# A nanobody against a Terrabacteria methyltransferase

We begin with a nanobody of 126 residues that finds no convincing way to sit on its target, a methyltransferase from the Terrabacteria group, or possibly one domain of it. All the structures and binding effects we discuss are computed, and none has been measured.

Here is the target: MNNKILIRLYIPLIEEEYDIFIPINKRVGTIKQLLEKCISEQNDNGYVLAEDTNLYSKETGKVYDVQLLVKDTDLKNGSRVVLL

And here is the starting nanobody: QVQLVESGGGSVQAGGSLRLSCAASGNISDIYAVGWFRQAPGKEREGVAALSWSDGSTYYADSVKGRFTVSLDNAKNTVYLQMNSLKPEDTALYYCAASGDYLFSPTLSKLLYLYWGQGTQVTVSA

The predicted pose of the binder on its target:
């Protein structure tokens, strides 16, 4: 039943904030890559993501380790996350 | 790797009904959710309804709640949008879209949708 969590994602490059369900059984890096693809494909006007984007906790400023599963991080429902 | 083809658009008088279809083909296992979006002339594309492919959950824009119903026929890999009690303000080009694996926004944000159809026109006359 708790296979996913609802996070609030802020993306400074496009100045947008979204509520997104993410699965707890996927690696942070996998989620990051899909988000990067989504931004890149929605955006014909040439937003350029940095090659080394990261997911950060807005509360602590920590970078989430791309090798961890979401369930093995402190991410939970209501977590505020930044993709930079 | 996913193709989406909309059909079922047309012209109808206010109060009427239409059913749109979105047939999915290709790597169906890559689809997590299907959304319906619309764009009226001079306006931004907006989310209308969405359906999670995995558990059948549905989400609707406030402007269409109670009038539109999204559903899935798994056997045909086809998502439907039943539009009832149509109003002139529902006139738009309607697109279906599919999200990538496992990400989904309940707020109908187009950000997460990677695959888009060509659109089908719906025209509602007063």
């Amino acid at each position: 039943m708790n296979n996913k969590i609802l996070i609030r994602l802020y993306i400074p490059l496009i100045e947008e904030e979204y509520d997104i369900f993410i699965p707890i059984n996927k690696r942070v890096g996998t989620i990051k890559q899909l988000l990067e693809k989504c931004i890149s494909e929605q955006n014909d006007n040439g937003y350029v993501l940095a090659e080394d984007t990261n997911l950060y906790s807005k509360e602590t400023g920590k970078v989430y380790d791309v090798q961890l599963l979401v369930k093995d991080t402190d991410l939970k429902n209501g977590s505020r996350v930044v993709l930079l | 790797q996913v193709q989406l083809v909309e059909s079922g658009g047309g012209s109808v008088q206010a109060g009427g009904s239409l059913r749109l279809s979105c047939a999915a083909s290709g790597n169906i296992s890559d689809i997590y959710a299907v959304g319906w979006f619309r764009q009226a002339p001079g306006k931004e594309r907006e989310g209308v309804a969405a359906l999670s492919w995995s558990d059948g959950s549905t989400y609707y824009a406030d402007s269409v709640k109670g009038r539109f119903t999204v559903s899935l026929d798994n056997a045909k890999n086809t998502v439907y949008l039943q539009m009832n009690s149509l109003k002139p303000e529902d006139t738009a080009l309607y697109y279906c879209a599919a999200s990538g694996d496992y990400l989904f926004s309940p707020t109908l944000s187009k950000l997460l949708y990677l695959y888009w159809g060509q659109g089908t026109q719906v025209t509602v006359s007063a």

We number straight along each chain, without an antibody numbering scheme. Each round mutates the best design so far, the incumbent, which gives way only to a variant that improves on it.

## The nanobody's three loops

Round one makes Y102R/K110N/L111D in CDR3, and the model finds the result less likely to bind. Two hydrophobic side chains become charged, and a lysine becomes neutral. Neither version has a dependable pose, so we cannot trace the loss to any contact.

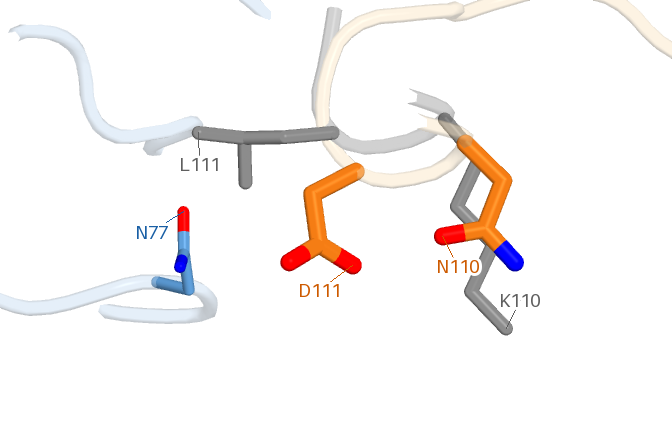
Binder mutations L111D and K110N with target N77, the old binder laid onto the new pose; old side chains are gray, new ones orange and target residues blue. Throughout, dashed lines are the polar contacts of just the one model drawn; the text follows the consensus of the predictions, so the two can differ.

Round two tries L114F, late in CDR3, and predicted binding becomes less likely. The ring is larger and more rigid than leucine, but with both placements uncertain, we cannot say what it meets.

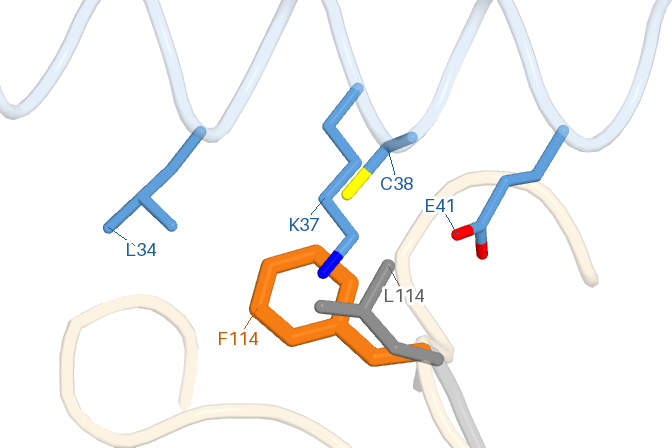
Binder mutation L114F with target L34, K37, C38 and E41.

Round three pairs CDR2 with CDR3 in D55I/L103V/S105N, which is less likely to bind, by the model. An acid turns hydrophobic, a leucine shortens and a serine grows into an amide. No reliable interface appears to separate their effects.

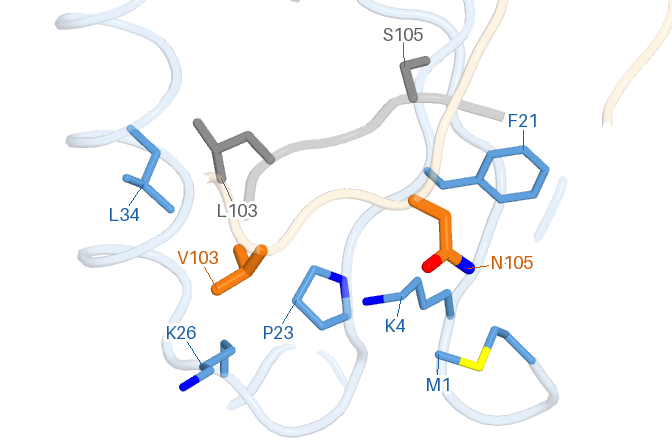
Binder mutations L103V and S105N with target M1, K4, F21, P23, K26 and L34, the old binder laid onto the new pose.

In round four, Y32A/Y59F/S109N touches all three loops and lowers the modelled chance of binding. CDR1 loses a ring, CDR2 a hydroxyl, and CDR3 gains an amide, while the nanobody remains unsettled.

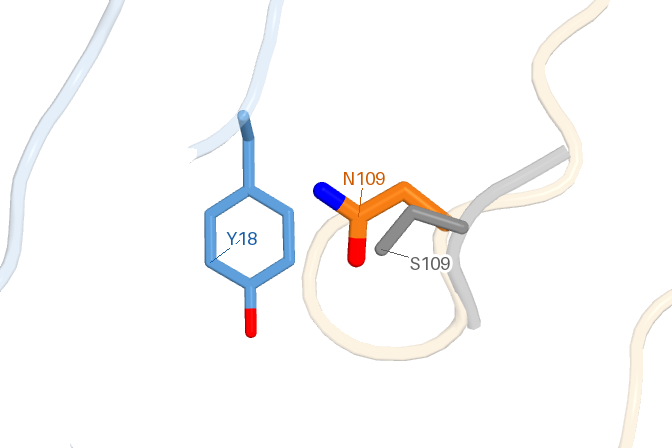
Binder mutation S109N with target Y18.

Round five brings Y32L/Y59I/Y115Q, also predicted to be less likely to bind. Tyrosines often serve antibodies well because they can both pack and hydrogen bond, so losing three may be costly, though we have no contacts to test that. The starting design is still the incumbent.

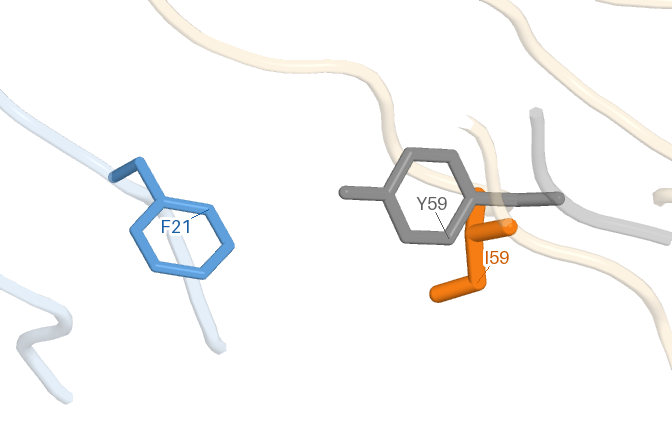
Binder mutation Y59I with target F21.

## The front half of CDR3

Round six is D101N, and the model judges it more likely to bind. A pose now emerges, with the binder's N101 packed against L34 in a target helix. Asparagine keeps roughly the shape of aspartate without the charge, which plausibly makes it easier to place beside a hydrophobic surface. This variant becomes the incumbent.

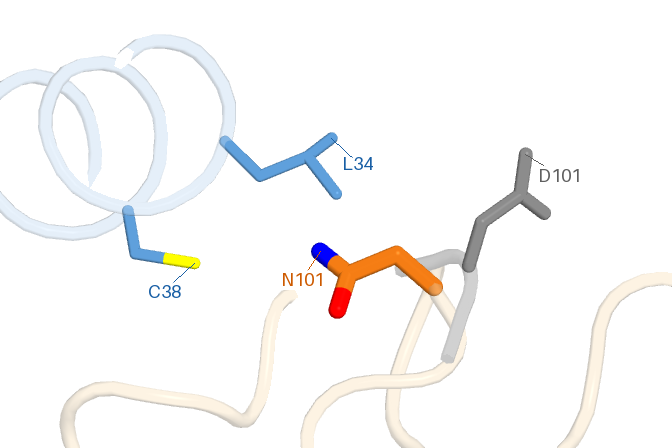
Binder mutation D101N with target L34 and C38.

Next door, round seven makes Y102D, and binding is less likely in the prediction. The binder's tyrosine lies against target P23, K26 and L34; with aspartate, the placement is uncertain again. In this setting, the short acid apparently cannot make up for the ring's packing.

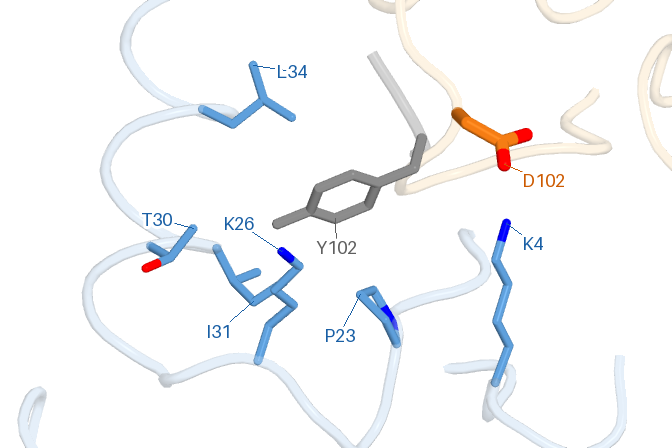
Binder mutation Y102D with target K4, P23, K26, T30, I31 and L34.

Round eight tests Y102D/L103I/F104Y, which comes out far less likely to bind, by the model. In the incumbent, L103 packs on the target's helical L34 and L35, while F104 rests on target F21 and hydrogen bonds to it backbone to backbone. Three consecutive contact residues change together, and the pose dissolves.

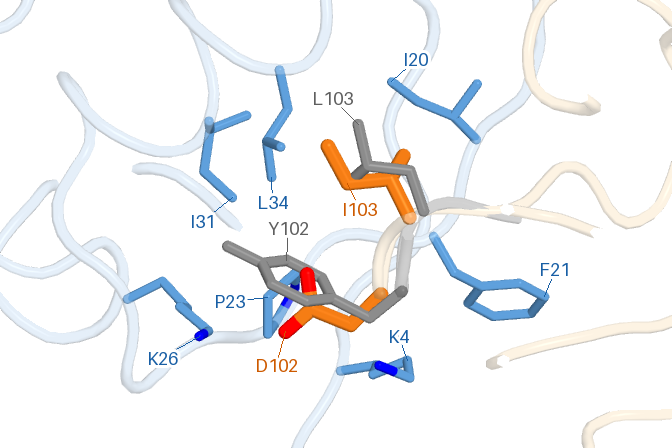
Binder mutations L103I and Y102D with target K4, I20, F21, P23, K26, I31 and L34.

For round nine, D30S/L103I/F104Y, the model gives a lower likelihood of binding. The binder's D30, in CDR1, has no lasting contact to lose. Suspicion falls on the two CDR3 mutations, at the helix and at target F21, but with no firm new pose we cannot assign the blame.

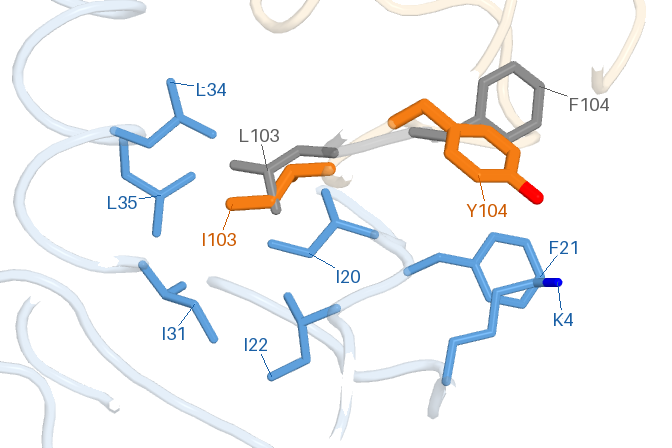
Binder mutations L103I and F104Y with target K4, I20, F21, I22, I31, L34 and L35.

Round ten combines F104Y/P106F/L111M and is predicted less likely to bind. The incumbent's P106 packs on target L6 and F21. Its L111 packs on target Y18, C38 and I39, with a backbone hydrogen bond to Q42. The variant has no clear placement, perhaps because a bulky ring in place of proline reshapes the loop, although no mutation is isolated here.

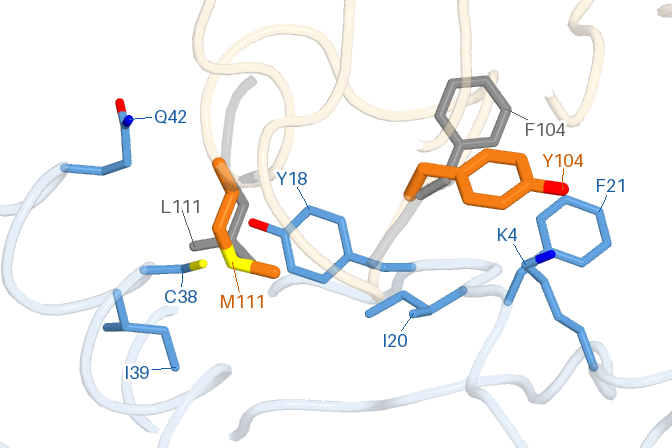
Binder mutations L111M and F104Y with target K4, Y18, I20, F21, C38, I39 and Q42.

Round eleven makes S52R/Y102D/F104Y, and the model finds it far more likely to bind. Where the binder's Y102 packed on target P23, K26 and L34, D102 now packs on K26 and forms a salt bridge with it. The binder's Y104 keeps the packing and backbone bond with target F21 and also reaches K4. Position 52, in CDR2, makes no steady contact as either serine or arginine.

The whole pose shifts. The binder's framework joins in, Q39 hydrogen bonding to target D44 and R45 to the backbone of target E41, and the backbone of binder N101 bonds to target K4. Meanwhile, binder S109 and L111 leave target Y18, and binder K110 loses its backbone bond to Q42.

Notice that Y102D fails alone, and that both CDR3 mutations appear in earlier losing combinations. Their value seems to depend on their company, and the contacts do not reveal what R52 contributes. All three join N101 in the new incumbent.

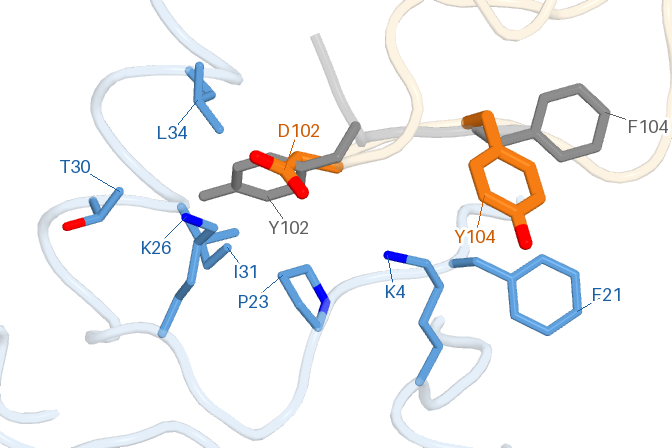
Binder mutations Y102D and F104Y with target K4, F21, P23, K26, T30, I31 and L34.

## CDR3 against the target's helix

Round twelve, D30S/S99A/L103I, leaves the nanobody far less likely to bind in the model. Neither D30 nor S99 of the binder touches the target consistently, whereas L103 packs on target L34 and L35. The variant no longer settles in place.

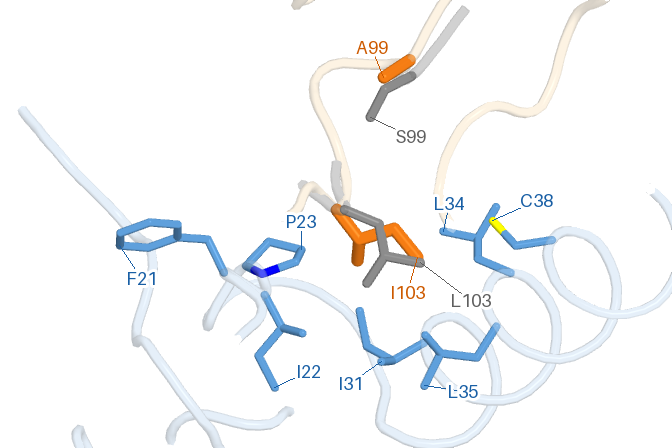
Binder mutations L103I and S99A with target F21, I22, P23, I31, L34, L35 and C38.

Round thirteen takes L103I alone, and modelled binding is again far less likely. This one mutation is enough to unsettle the pose. Isoleucine has the same atoms as leucine but branches right beside the backbone, which may spoil the fit against target L34 and L35 or bend the loop differently. It could well contribute to the earlier losses that include it.

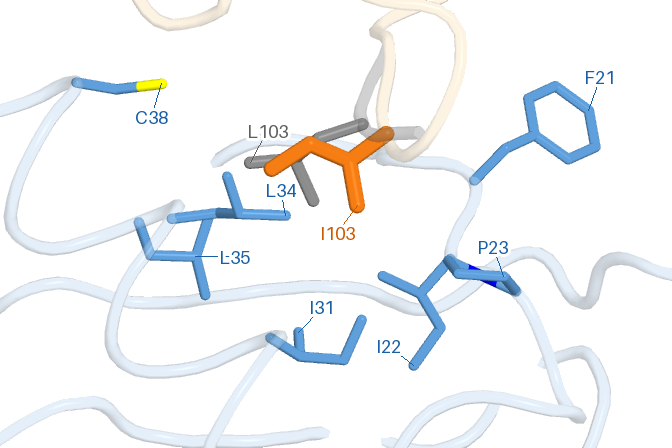
Binder mutation L103I with target F21, I22, P23, I31, L34, L35 and C38.

Round fourteen returns to L114F, which the model rates far less likely to bind. This time we can see the binder's leucine lying against target L34, K37 and C38, and with phenylalanine that arrangement gives way to uncertainty. The ring loses in both backgrounds, and here it may be too broad or stiff for the helix surface.

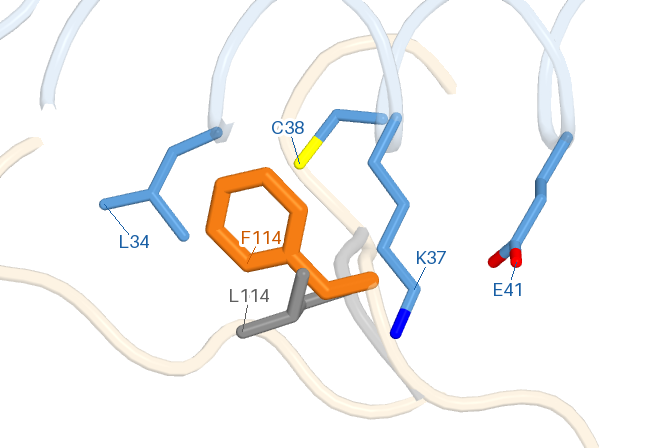
Binder mutation L114F with target L34, K37, C38 and E41, the variant laid onto the earlier design's pose.

## CDR3 along the target's strand

Round fifteen makes L103F/P106V/Y113F, and the predicted chance of binding falls. The pose survives, however. The binder's F103 keeps target L35, gives up L34 and reaches I22 and I31. Its V106 keeps target F21 and trades L6 for packing and a backbone bond with D19, something proline, lacking a backbone NH, is less equipped to offer. Its F113 packs on and bonds to target Q42 just as tyrosine does.

Elsewhere, binder D102 picks up target P23, but binder N101 loses its bond to K4, S105 its bond to D19, and L114 its packing on K37. Those losses may outweigh the gains, though we cannot pin them on one mutation.

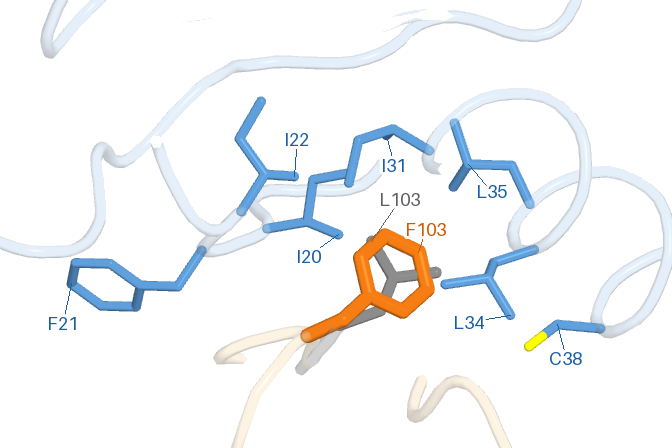
Binder mutation L103F with target I20, F21, I22, I31, L34, L35 and C38.

With S105L in round sixteen, the design is far less likely to bind, by the model. The binder's serine hydrogen bonds to the backbone of D19 in the target's strand. Leucine's side chain cannot do that and needs more room, and either problem could explain why the placement becomes unreliable.

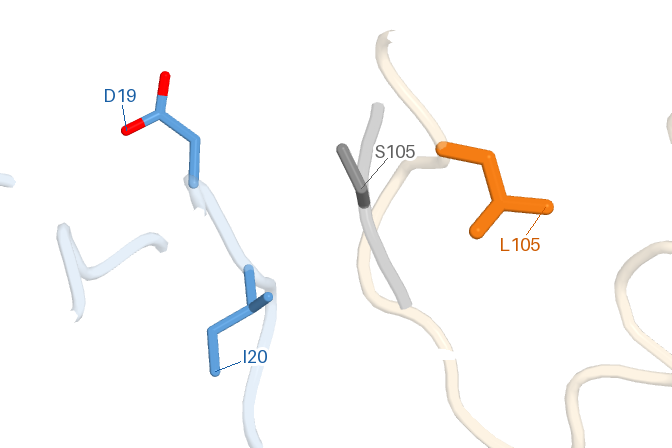
Binder mutation S105L with target D19 and I20, the variant laid onto the earlier design's pose.

Round seventeen reverts one residue, Y104F, and the model calls binding far less likely. The binder's tyrosine packs on target K4 and F21 and bonds to the F21 backbone; with phenylalanine, no trustworthy pose remains. So the hydroxyl matters in this background. It has no identified hydrogen bond of its own, and the contacts leave the size of the effect unexplained.

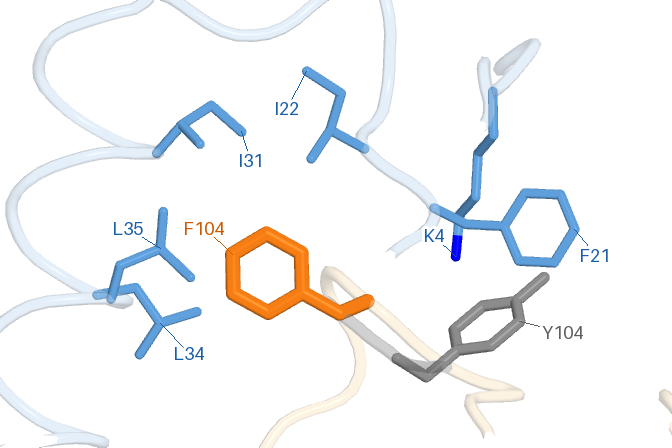
Binder mutation Y104F with target K4, F21, I22, I31, L34 and L35.

## The interface as a whole

The best design is the one from round eleven, carrying S52R/D101N/Y102D/F104Y. By the model it is far more likely to bind than the start, and its interface is predicted with moderate confidence.

Its sequence is: QVQLVESGGGSVQAGGSLRLSCAASGNISDIYAVGWFRQAPGKEREGVAALRWSDGSTYYADSVKGRFTVSLDNAKNTVYLQMNSLKPEDTALYYCAASGNDLYSPTLSKLLYLYWGQGTQVTVSA

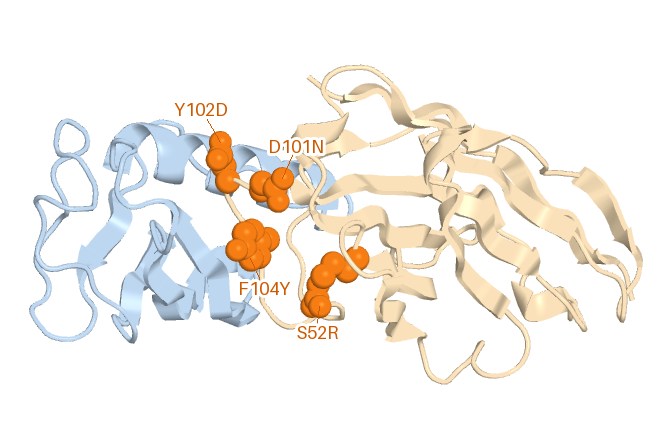
The whole final complex, with the target pale blue, the binder pale orange and the side chains that differ from the start as orange spheres.

What does this target want? The predictions favor a CDR3 that engages both a strand and a helix. Along the strand, they favor tyrosine at binder position 104, against target K4 and F21, and a small hydrogen-bonding serine at 105, facing the D19 backbone, with P106 resting on target L6 and F21. Against the helix, they favor leucines at binder positions 103 and 114, which together cover target L34, L35, K37 and C38. The binder's L112 adds packing on target Y18 and C38, Y113 on Q42, and framework W116 on E41 and Q42.

Around that packing, the favored design has a neutral amide at binder position 101 and salt bridges from binder D102 to target K26 and from binder K110 to target E16. Its framework Q39 and R45 hydrogen bond to target D44 and E41. The acid at 102 is favored only together with R52 and Y104, so we should treat those three as a set.

In that setting, the predictions argue against isoleucine at binder position 103, phenylalanine at 104 or 114, and leucine at 105. Even swaps that look conservative can cost the whole modelled pose, so the shape of each side chain deserves as much attention as its hydrophobicity.